# A minibinder against a DUF1801 domain-containing protein

The target was a DUF1801 domain-containing protein from Pseudomonadota, possibly one domain of a longer chain.

Target sequence: MPKPRAATIPDYIAAAPKPAQKNLRELYTILKKAAPKARETIKWSTPVFEDTRILFAFAAFKSHVNFMPTPAVLESFKKELAGYTTGKGSIQFPHDAPLPKTLIANIAKQRIKELRENDARWM

The site comprised strands and loops rich in aromatic and other nonpolar side chains, bordered by arginines near both ends of the chain. The binder had 69 residues.

Starting binder sequence: MLTEEEKEAIYLFKMMVSDNEGDPEEILKEKEKEIKKTGKKVTVELNNQKYILYLNKDGELVVKPEPEQ

Structure prediction before any mutation:
Amino acid sequence: MPKPRAATIPDYIAAAPKPAQKNLRELYTILKKAAPKARETIKWSTPVFEDTRILFAFAAFKSHVNFMPTPAVLESFKKELAGYTTGKGSIQFPHDAPLPKTLIANIAKQRIKELRENDARWM
Amino acid sequence: MLTEEEKEAIYLFKMMVSDNEGDPEEILKEKEKEIKKTGKKVTVELNNQKYILYLNKDGELVVKPEPEQ
């Protein structure tokens, strides 16, 4: 029996592992406030905020939530991100630690700025 | 040449591999070689999501999520 995939970001969050749900909701709230007119969709089974291009994505893993703006934006915040586990275009937030809300909001605003000013691709 | 959507899918896959402590470039090279040798698509599972890897008609590696049934 195949499992239906979430059609909306709220459905994705409700179906996520219980330990992830608090930080997923908070991350969603921060990103929605930063990009209130962005289209919200599920791409590749992953929550996405999209304008003319993808702004950022996020996903739940077993022990953390990933926030995925762009590699360039994360490089711009390299010093502020020194205490976090990062990949090339992702930053990890453990389920049992509070989100750095101001930092996330600033990263989201920078990604939006890059798209607006330079038509910067998500990847 | 890959479309923008195909490039975005590969990028997301690479991030998912890296978040599972894998090496995305190594995995993609390994799977591409497997596909070329067997002529068959390959499935990879990450974070309870299955991805199908295959070569498009231009011989380029493409990633798609496994279709819902």

All structures and outcomes here were computed, and no binding was measured. Each round introduced mutations into the template, meaning the best design up to that point, and was compared with it.

## The binder's tail and the target's N-terminal loop

In round 1, P67->S and Q69->R produced no net change in predicted binding. Binder P67 had only grazed target R5, and neither S67 nor either residue at position 69 held a steady contact. Binder Q49 gained a hydrogen bond to R5, while E66 and E68 each lost a contact with it and M15 lost target W122. The starting design remained the template.

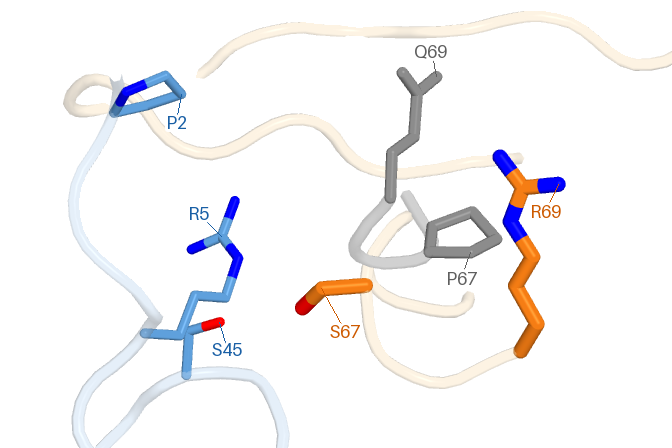
P67->S and Q69->R beside target P2, R5 and S45, with old side chains in gray, new ones in orange and target residues in blue. In every panel, a dashed line is a polar contact in that particular model; a bond that most other predictions lack is treated as absent in the text.

In round 2, E68->Y and Q69->S left predicted binding about the same and were not kept. Binder E68 had rested against target P4 and R5 and hydrogen-bonded to the R5 backbone. Tyrosine preserved these contacts, reached P2 and K3, and added a bond to the K3 backbone, while S69 stayed free. Wider coverage of this loop brought no evident benefit.

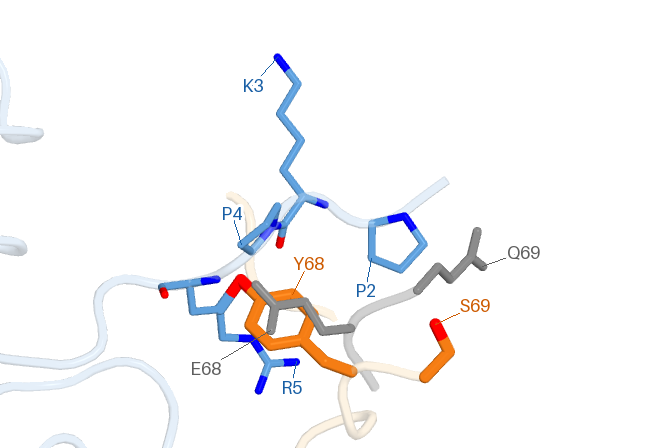
E68->Y and Q69->S with target P2, K3, P4 and R5.

## Helix 1, strand 2 and the surface around target W44

Under E8->L and L12->W in round 3, both in helix 1, modelled binding was essentially unaffected. Binder L8 kept the glutamate's contacts with target W44 and I54 but exchanged W122 for M123. W12 still lay against both target tryptophans, hydrogen-bonded to T46 and gave up M68. Binder E4 also switched its salt bridge from target R53 to R121. The larger nonpolar surface seemed merely to redistribute contacts, and the template stood.

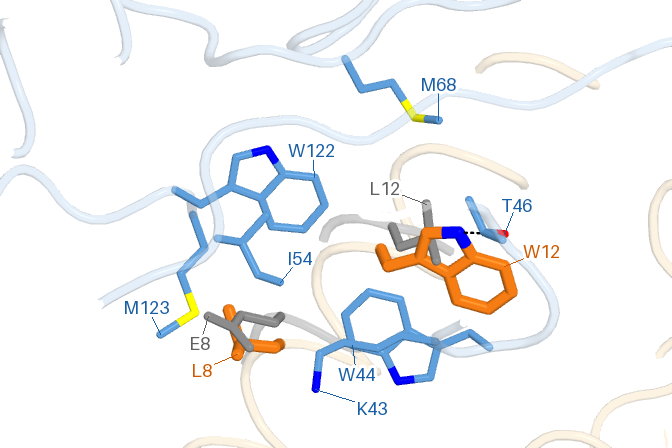
L12->W and E8->L among target W44, T46, I54, M68, W122 and M123.

With Q49->E and Q69->N in round 4, the binder appeared in the model to match the template, which was retained. On strand 2, binder Q49 had touched and hydrogen-bonded to target S45, whereas E49 formed a salt bridge with R5. N69 made no steady contact. Binder Y51 and V63 gained target W44, but K7, E8 and Y11 lost M123, W44 and P71, respectively, which may have offset the new charge pair.

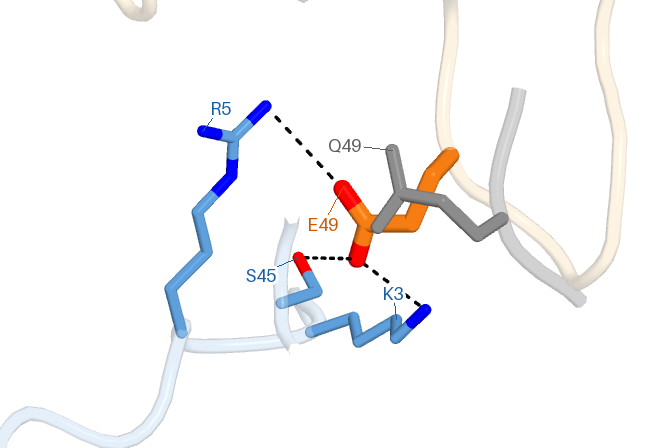
Q49->E with target K3, R5 and S45.

In round 5, E5->W, N47->V and E68->W lowered predicted binding and were discarded. The variant could not be placed reliably, so only the former contacts could be examined. Binder E5 had brushed target W44, and E68 had held P4 and R5. Binder loop residue N47 had touched target F61 and hydrogen-bonded to the A60 backbone. A valine side chain cannot make that bond, although either tryptophan could also have been responsible.

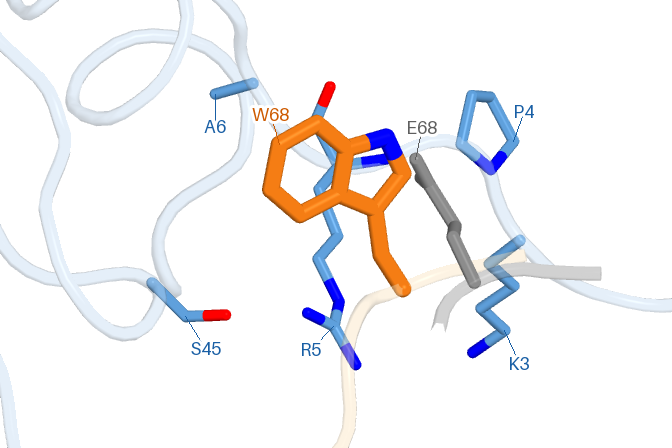
E68->W laid onto the template's pose, near target K3, P4, R5, A6 and S45.

## Helix 1 and the target's C-terminus

Swapped into the template in round 6, E4->R, K7->P and E68->M impaired predicted binding and left the binder's position uncertain. Binder E4 had paired with target R53, K7 had lain against M123 near R121, and E68 had contacted P4 and R5. Arginine would face a like charge, and proline could disrupt helix 1, but the effects were not separable. None was kept.

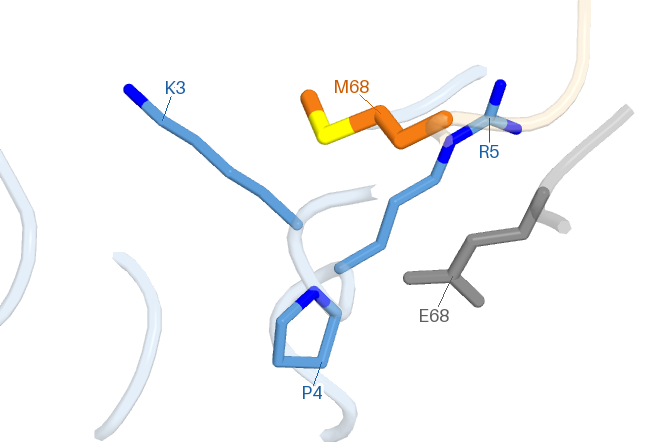
E68->M superimposed on the template's pose, with target K3, P4 and R5.

In round 7, K7->F and Y51->E produced a loss in predicted binding, again without a dependable model of the complex. Phenylalanine removed the positive charge of binder K7 from beside target R121. Y51 on strand 2 had hardly reached target W44, so the contacts did not explain the loss. Glutamate there might have disturbed the binder's own fold. The template was unchanged.

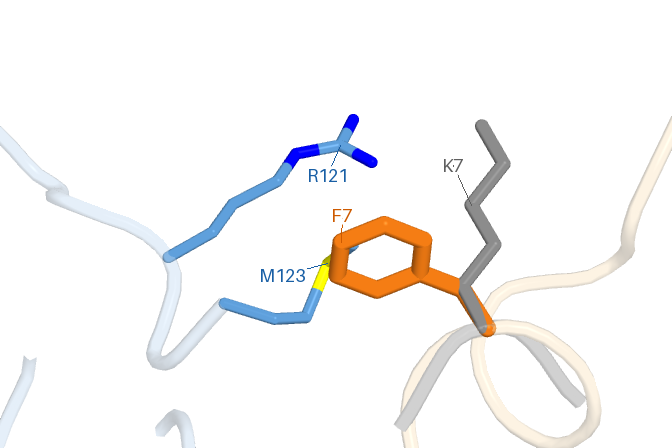
K7->F placed on the template's pose, beside target R121 and M123.

## The binder's strands and charges near target R5 and R121

In round 8, E32->K and P65->L greatly strengthened predicted binding. Binder position 32, in helix 2, had no steady target contact before or after. On strand 3, P65 had touched only target W44, whereas leucine spanned R5, W44 and S45. Binder D19 also gained contact and a hydrogen bond with target H64. A branched nonpolar side chain filling this junction was the likelier cause, although it was not tested alone. Both mutations entered the template.

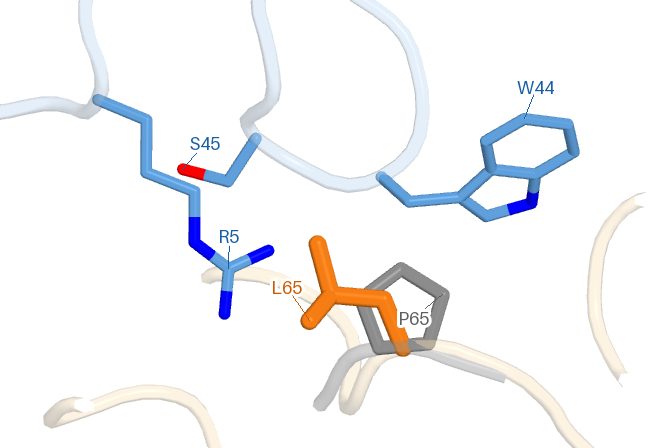
P65->L against target R5, W44 and S45.

Under K7->E and Q49->E in round 9, modelled binding was better, and both were carried forward. Binder E7 replaced the like-charge encounter with target R121 by a salt bridge and still touched M123. E49 paired with target R5, this time keeping its contact and hydrogen bond with S45, while binder E8 lost a contact with M123. Because Q49->E had brought no gain in round 4, the benefit may have come from E7 or depended on the new template.

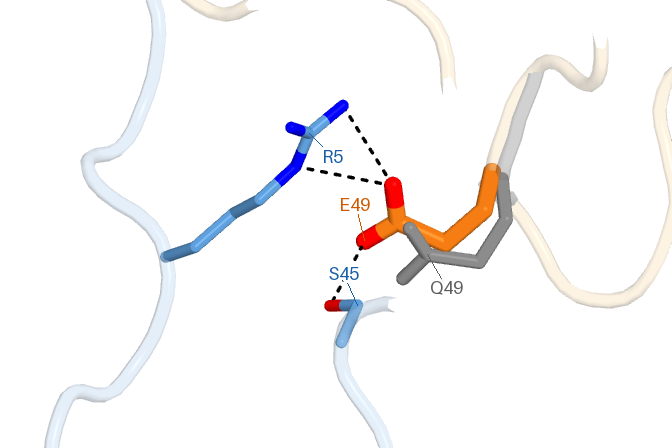
Q49->E alongside target R5 and S45.

With E49->D and E66->R in round 10, the binder was predicted to underperform the template, which stayed in place. The shorter D49 kept the salt bridge to target R5 and the hydrogen bond to S45 but no longer nestled against S45. Binder R66 preserved the backbone bond to R5 while bringing a positive charge into that region. Despite small gains elsewhere, binder Y11 lost target P71, and M15 lost G89 and W122, suggesting that helix 1 was less well seated.

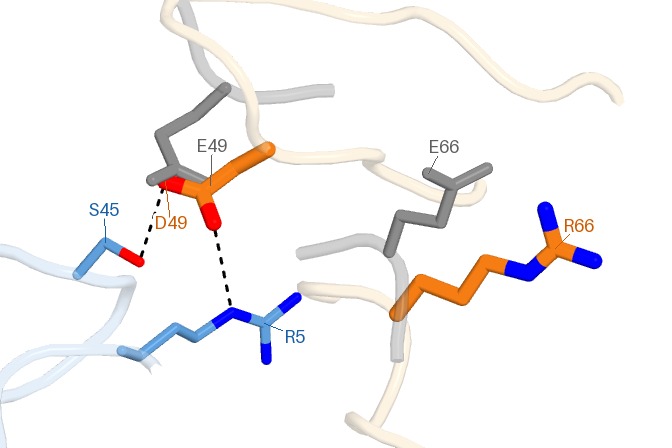
E49->D and E66->R with target R5 and S45.

In round 11, E8->D and E66->T reduced predicted binding and were dropped. Binder D8 touched target W44, I54 and W122 as glutamate had, and T66 added a second hydrogen bond to R5. Binder E4 and L12 gained contacts too, so the contacts did not account for the decline. Aspartate's weaker preference for helices and the removal of an acid near R5 were possible causes.

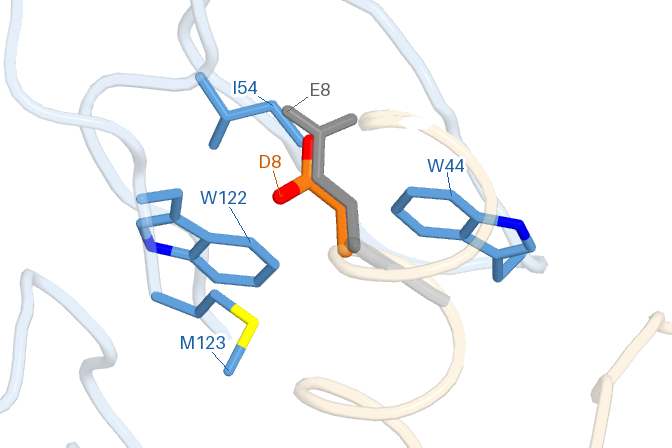
E8->D among target W44, I54, W122 and M123.

## The face of helix 1 and the adjoining strand

Swapped in for round 12, Y11->N and L65->K severely impaired predicted binding. Binder Y11 had lain against target P71, W122 and M123 and hydrogen-bonded to the P69 backbone. The smaller asparagine touched M68 and W122 and bonded to the W122 backbone instead. K65 kept W44 but lost S45 and set a positive charge beside R5. The binder shifted, and E8, L12 and M15 each lost a contact, consistent with two anchors being disturbed at once. Neither mutation was kept.

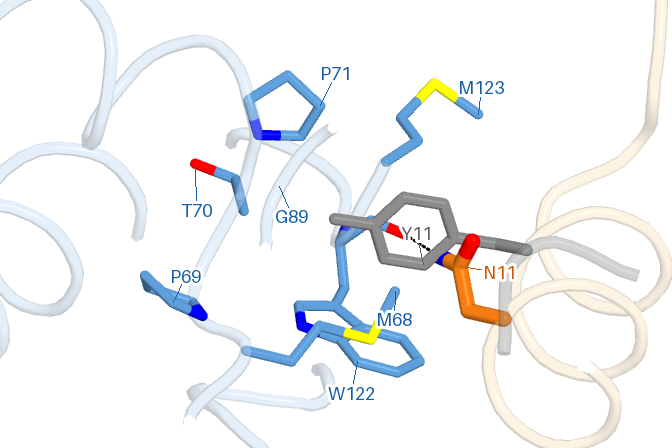
Y11->N with target M68, P69, P71, W122 and M123.

In round 13, E7->A, E8->K and L65->Q produced a large loss in predicted binding, with no trustworthy placement of the binder. Alanine could not maintain the salt bridge from binder E7 to target R121. Lysine reversed the charge of a residue lying against target W44, I54 and W122, and glutamine put a polar group where leucine had met R5, W44 and S45. Any of these could have contributed, and the template stood.

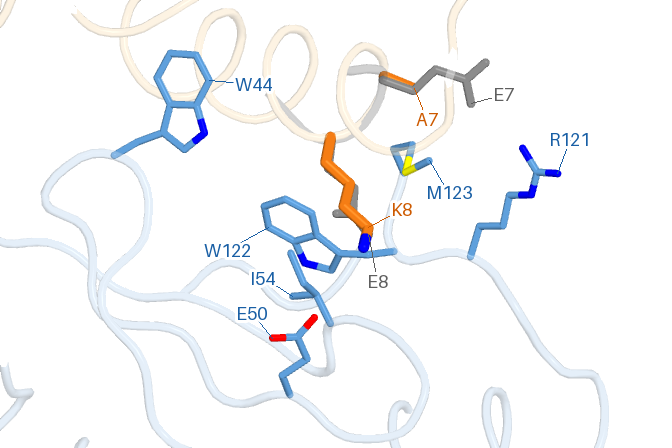
E8->K and E7->A near target W44, I54, R121, W122 and M123.

In round 14, M15->E and L65->W sharply weakened predicted binding and were discarded. Binder M15 had rested on target M68, G89 and W122. Glutamate hydrogen-bonded to S90 and the G89 backbone but abandoned the two nonpolar side chains. W65 touched only W44, binder E66 and E68 lost their hydrogen bonds to target R5, and E7 lost M123. The new polar bonds apparently could not compensate, and tryptophan may have been too bulky for the junction.

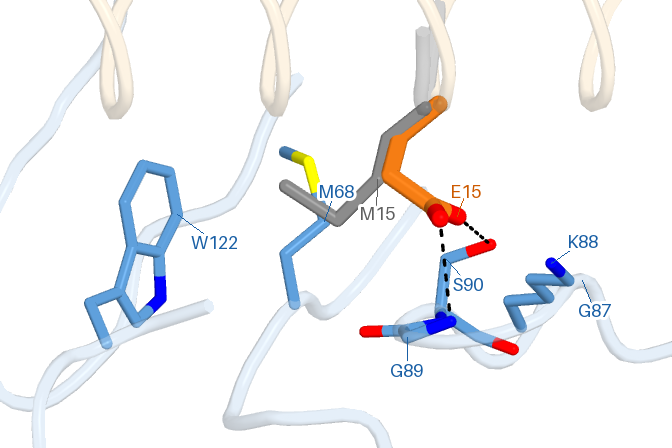
M15->E with target M68, G89, S90 and W122.

## The length of helix 1 and its flanking contacts

Under A9->E, S18->E and D19->A in round 15, modelled binding was better, and all three joined the template. Binder E9 kept alanine's contact with target W44 and added a hydrogen bond to it. E18 lightly reached target G87, K88 and S90, where serine had made no steady contact. A19 retained F61 but gave up aspartate's hydrogen bonds to H64, N66 and Q92. Those bonds may not have repaid the cost of removing a charged group from water. Binder E4 and L12 also gained target R121 and T46, respectively, and no single mutation could be credited.

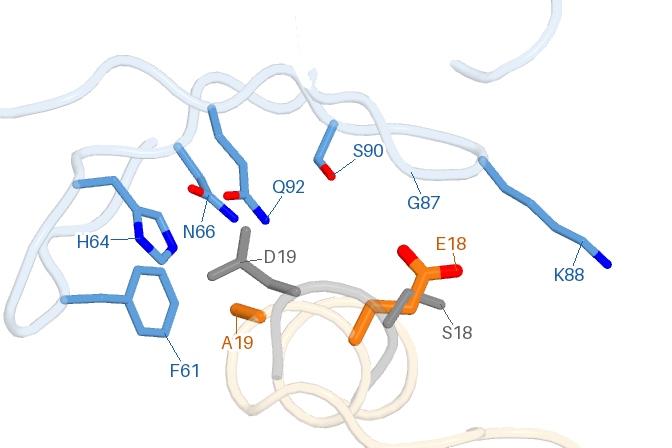
D19->A and S18->E near target F61, H64, N66, K88, S90 and Q92.

With E9->K, E18->N and E68->R in round 16, the binder was predicted to fall far short of the template, which was kept. Binder K9 still touched target W44 but lost the hydrogen bond, and N18 made no steady contact. R68 touched target P2 and R5, lost P4 and the backbone bond, and brought like charges together at R5. Removing three acids and adding two bases probably suited this arginine-bordered site poorly.

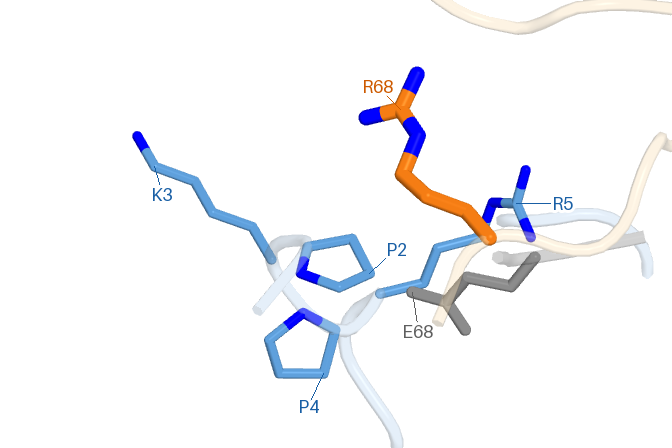
E68->R beside target P2, K3, P4 and R5.

Introduced in round 17, E4->D, Y11->W and E49->Q strongly impaired predicted binding and displaced the binder. The shorter D4 lost both target R53 and R121. Binder W11 kept target W122 and M123 and reached A57, but lost P71 and the bond to the P69 backbone. Q49 still hydrogen-bonded to S45 but could not form the salt bridge with R5. Losing two charge pairs and the tyrosine's hydrogen bond together offered a plausible explanation, and the mutations were dropped.

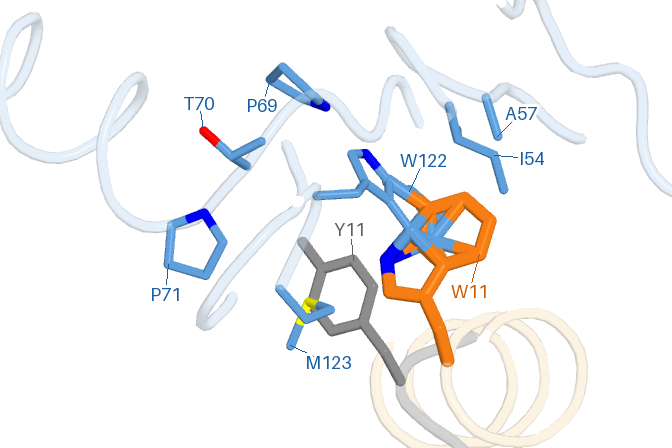
Y11->W among target A57, P69, P71, W122 and M123.

In round 18, M15->L and N20->V produced a gain in predicted binding, and both were adopted. Binder L15 touched the same target residues as methionine, namely M68, G89 and W122, and V20 only skimmed F61, as asparagine had. Contact with target M68 passed from binder L12 to M16. These small differences did not clearly explain the gain, though the less flexible leucine may have fitted at a lower entropic cost.

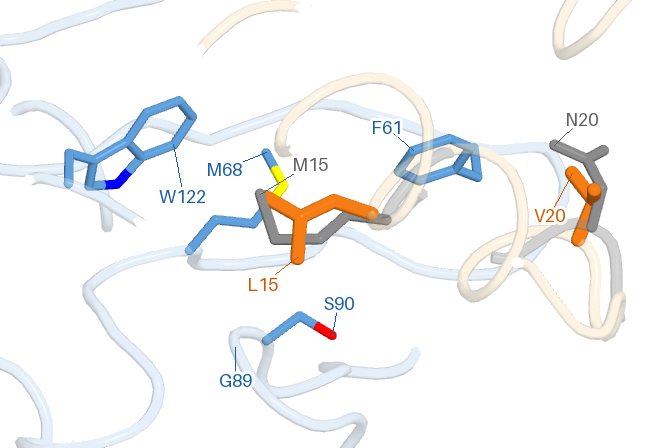
M15->L and N20->V with target F61, M68, G89, S90 and W122.

In round 19, Y11->P, E49->Y and L65->F greatly weakened predicted binding, and the complex could not be modelled with confidence. Proline removed the binder tyrosine that had met target P69, P71, W122 and M123, and probably distorted helix 1. Y49 could not form a salt bridge with target R5, and F65 put a rigid ring where leucine had fitted against R5, W44 and S45. None was retained.

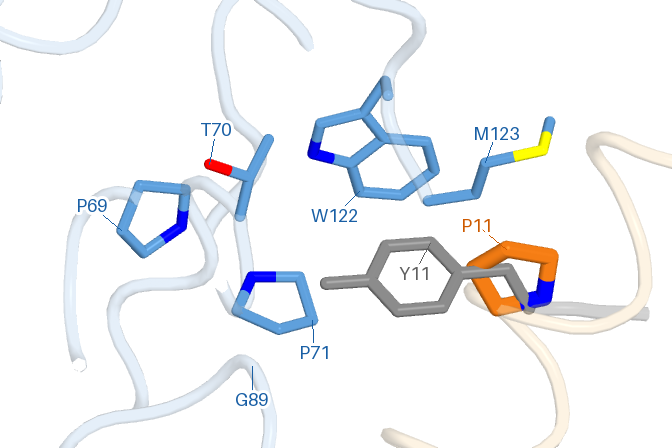
Y11->P overlaid on the template's pose, with target P69, P71, W122 and M123.

## The resulting complex

The best design was that of round 18, carrying K7->E, A9->E, M15->L, S18->E, D19->A, N20->V, E32->K, Q49->E and P65->L. Its predicted binding was far better than that of the starting design, and its interface was modelled with confidence.

Final binder sequence: MLTEEEEEEIYLFKLMVEAVEGDPEEILKEKKKEIKKTGKKVTVELNNEKYILYLNKDGELVVKLEPEQ

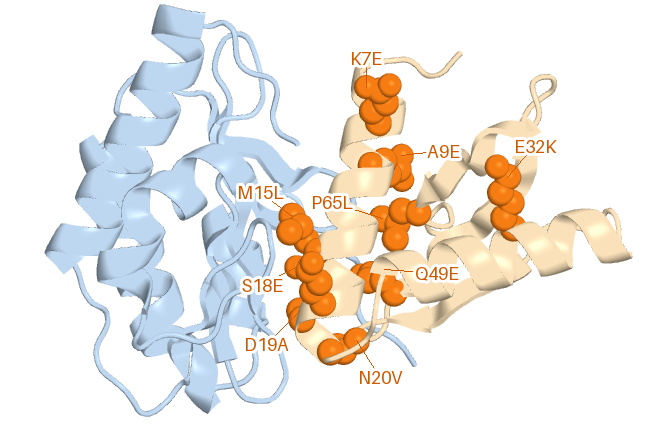
The whole final complex, with the target in pale blue, the binder in pale orange and side chains that differ from the start as orange spheres.

## What the predictions favored at this site

The predictions favored a helix with a largely nonpolar face. Binder L12, L15 and M16 covered target W44, F61, M68 and W122, with A19 against F61 and E8 against W44, I54 and W122. Binder Y11 supplied a ring for target P71, W122 and M123 and a hydrogen bond to the P69 backbone. On strand 3, leucine suited position 65 between target R5, W44 and S45. Every variant replacing Y11 or L65 fared far worse, although each carried other mutations.

Around this core, the models favored glutamates, with binder E4 facing target R53, E7 facing R121, E49 facing R5 and E9 hydrogen-bonding to W44. Binder E18, N47 and E68 bonded to the target backbone at K88, A60 and R5, respectively, while positions 67 and 69 appeared to matter little.

The predictions argued against positive charges near the target's arginines, proline within helix 1, aspartate in place of interface glutamates, an acid at binder position 15, and polar or aromatic residues at position 65, although all were tested in combination. Extra contacts or hydrogen bonds did not in themselves assure better predicted binding.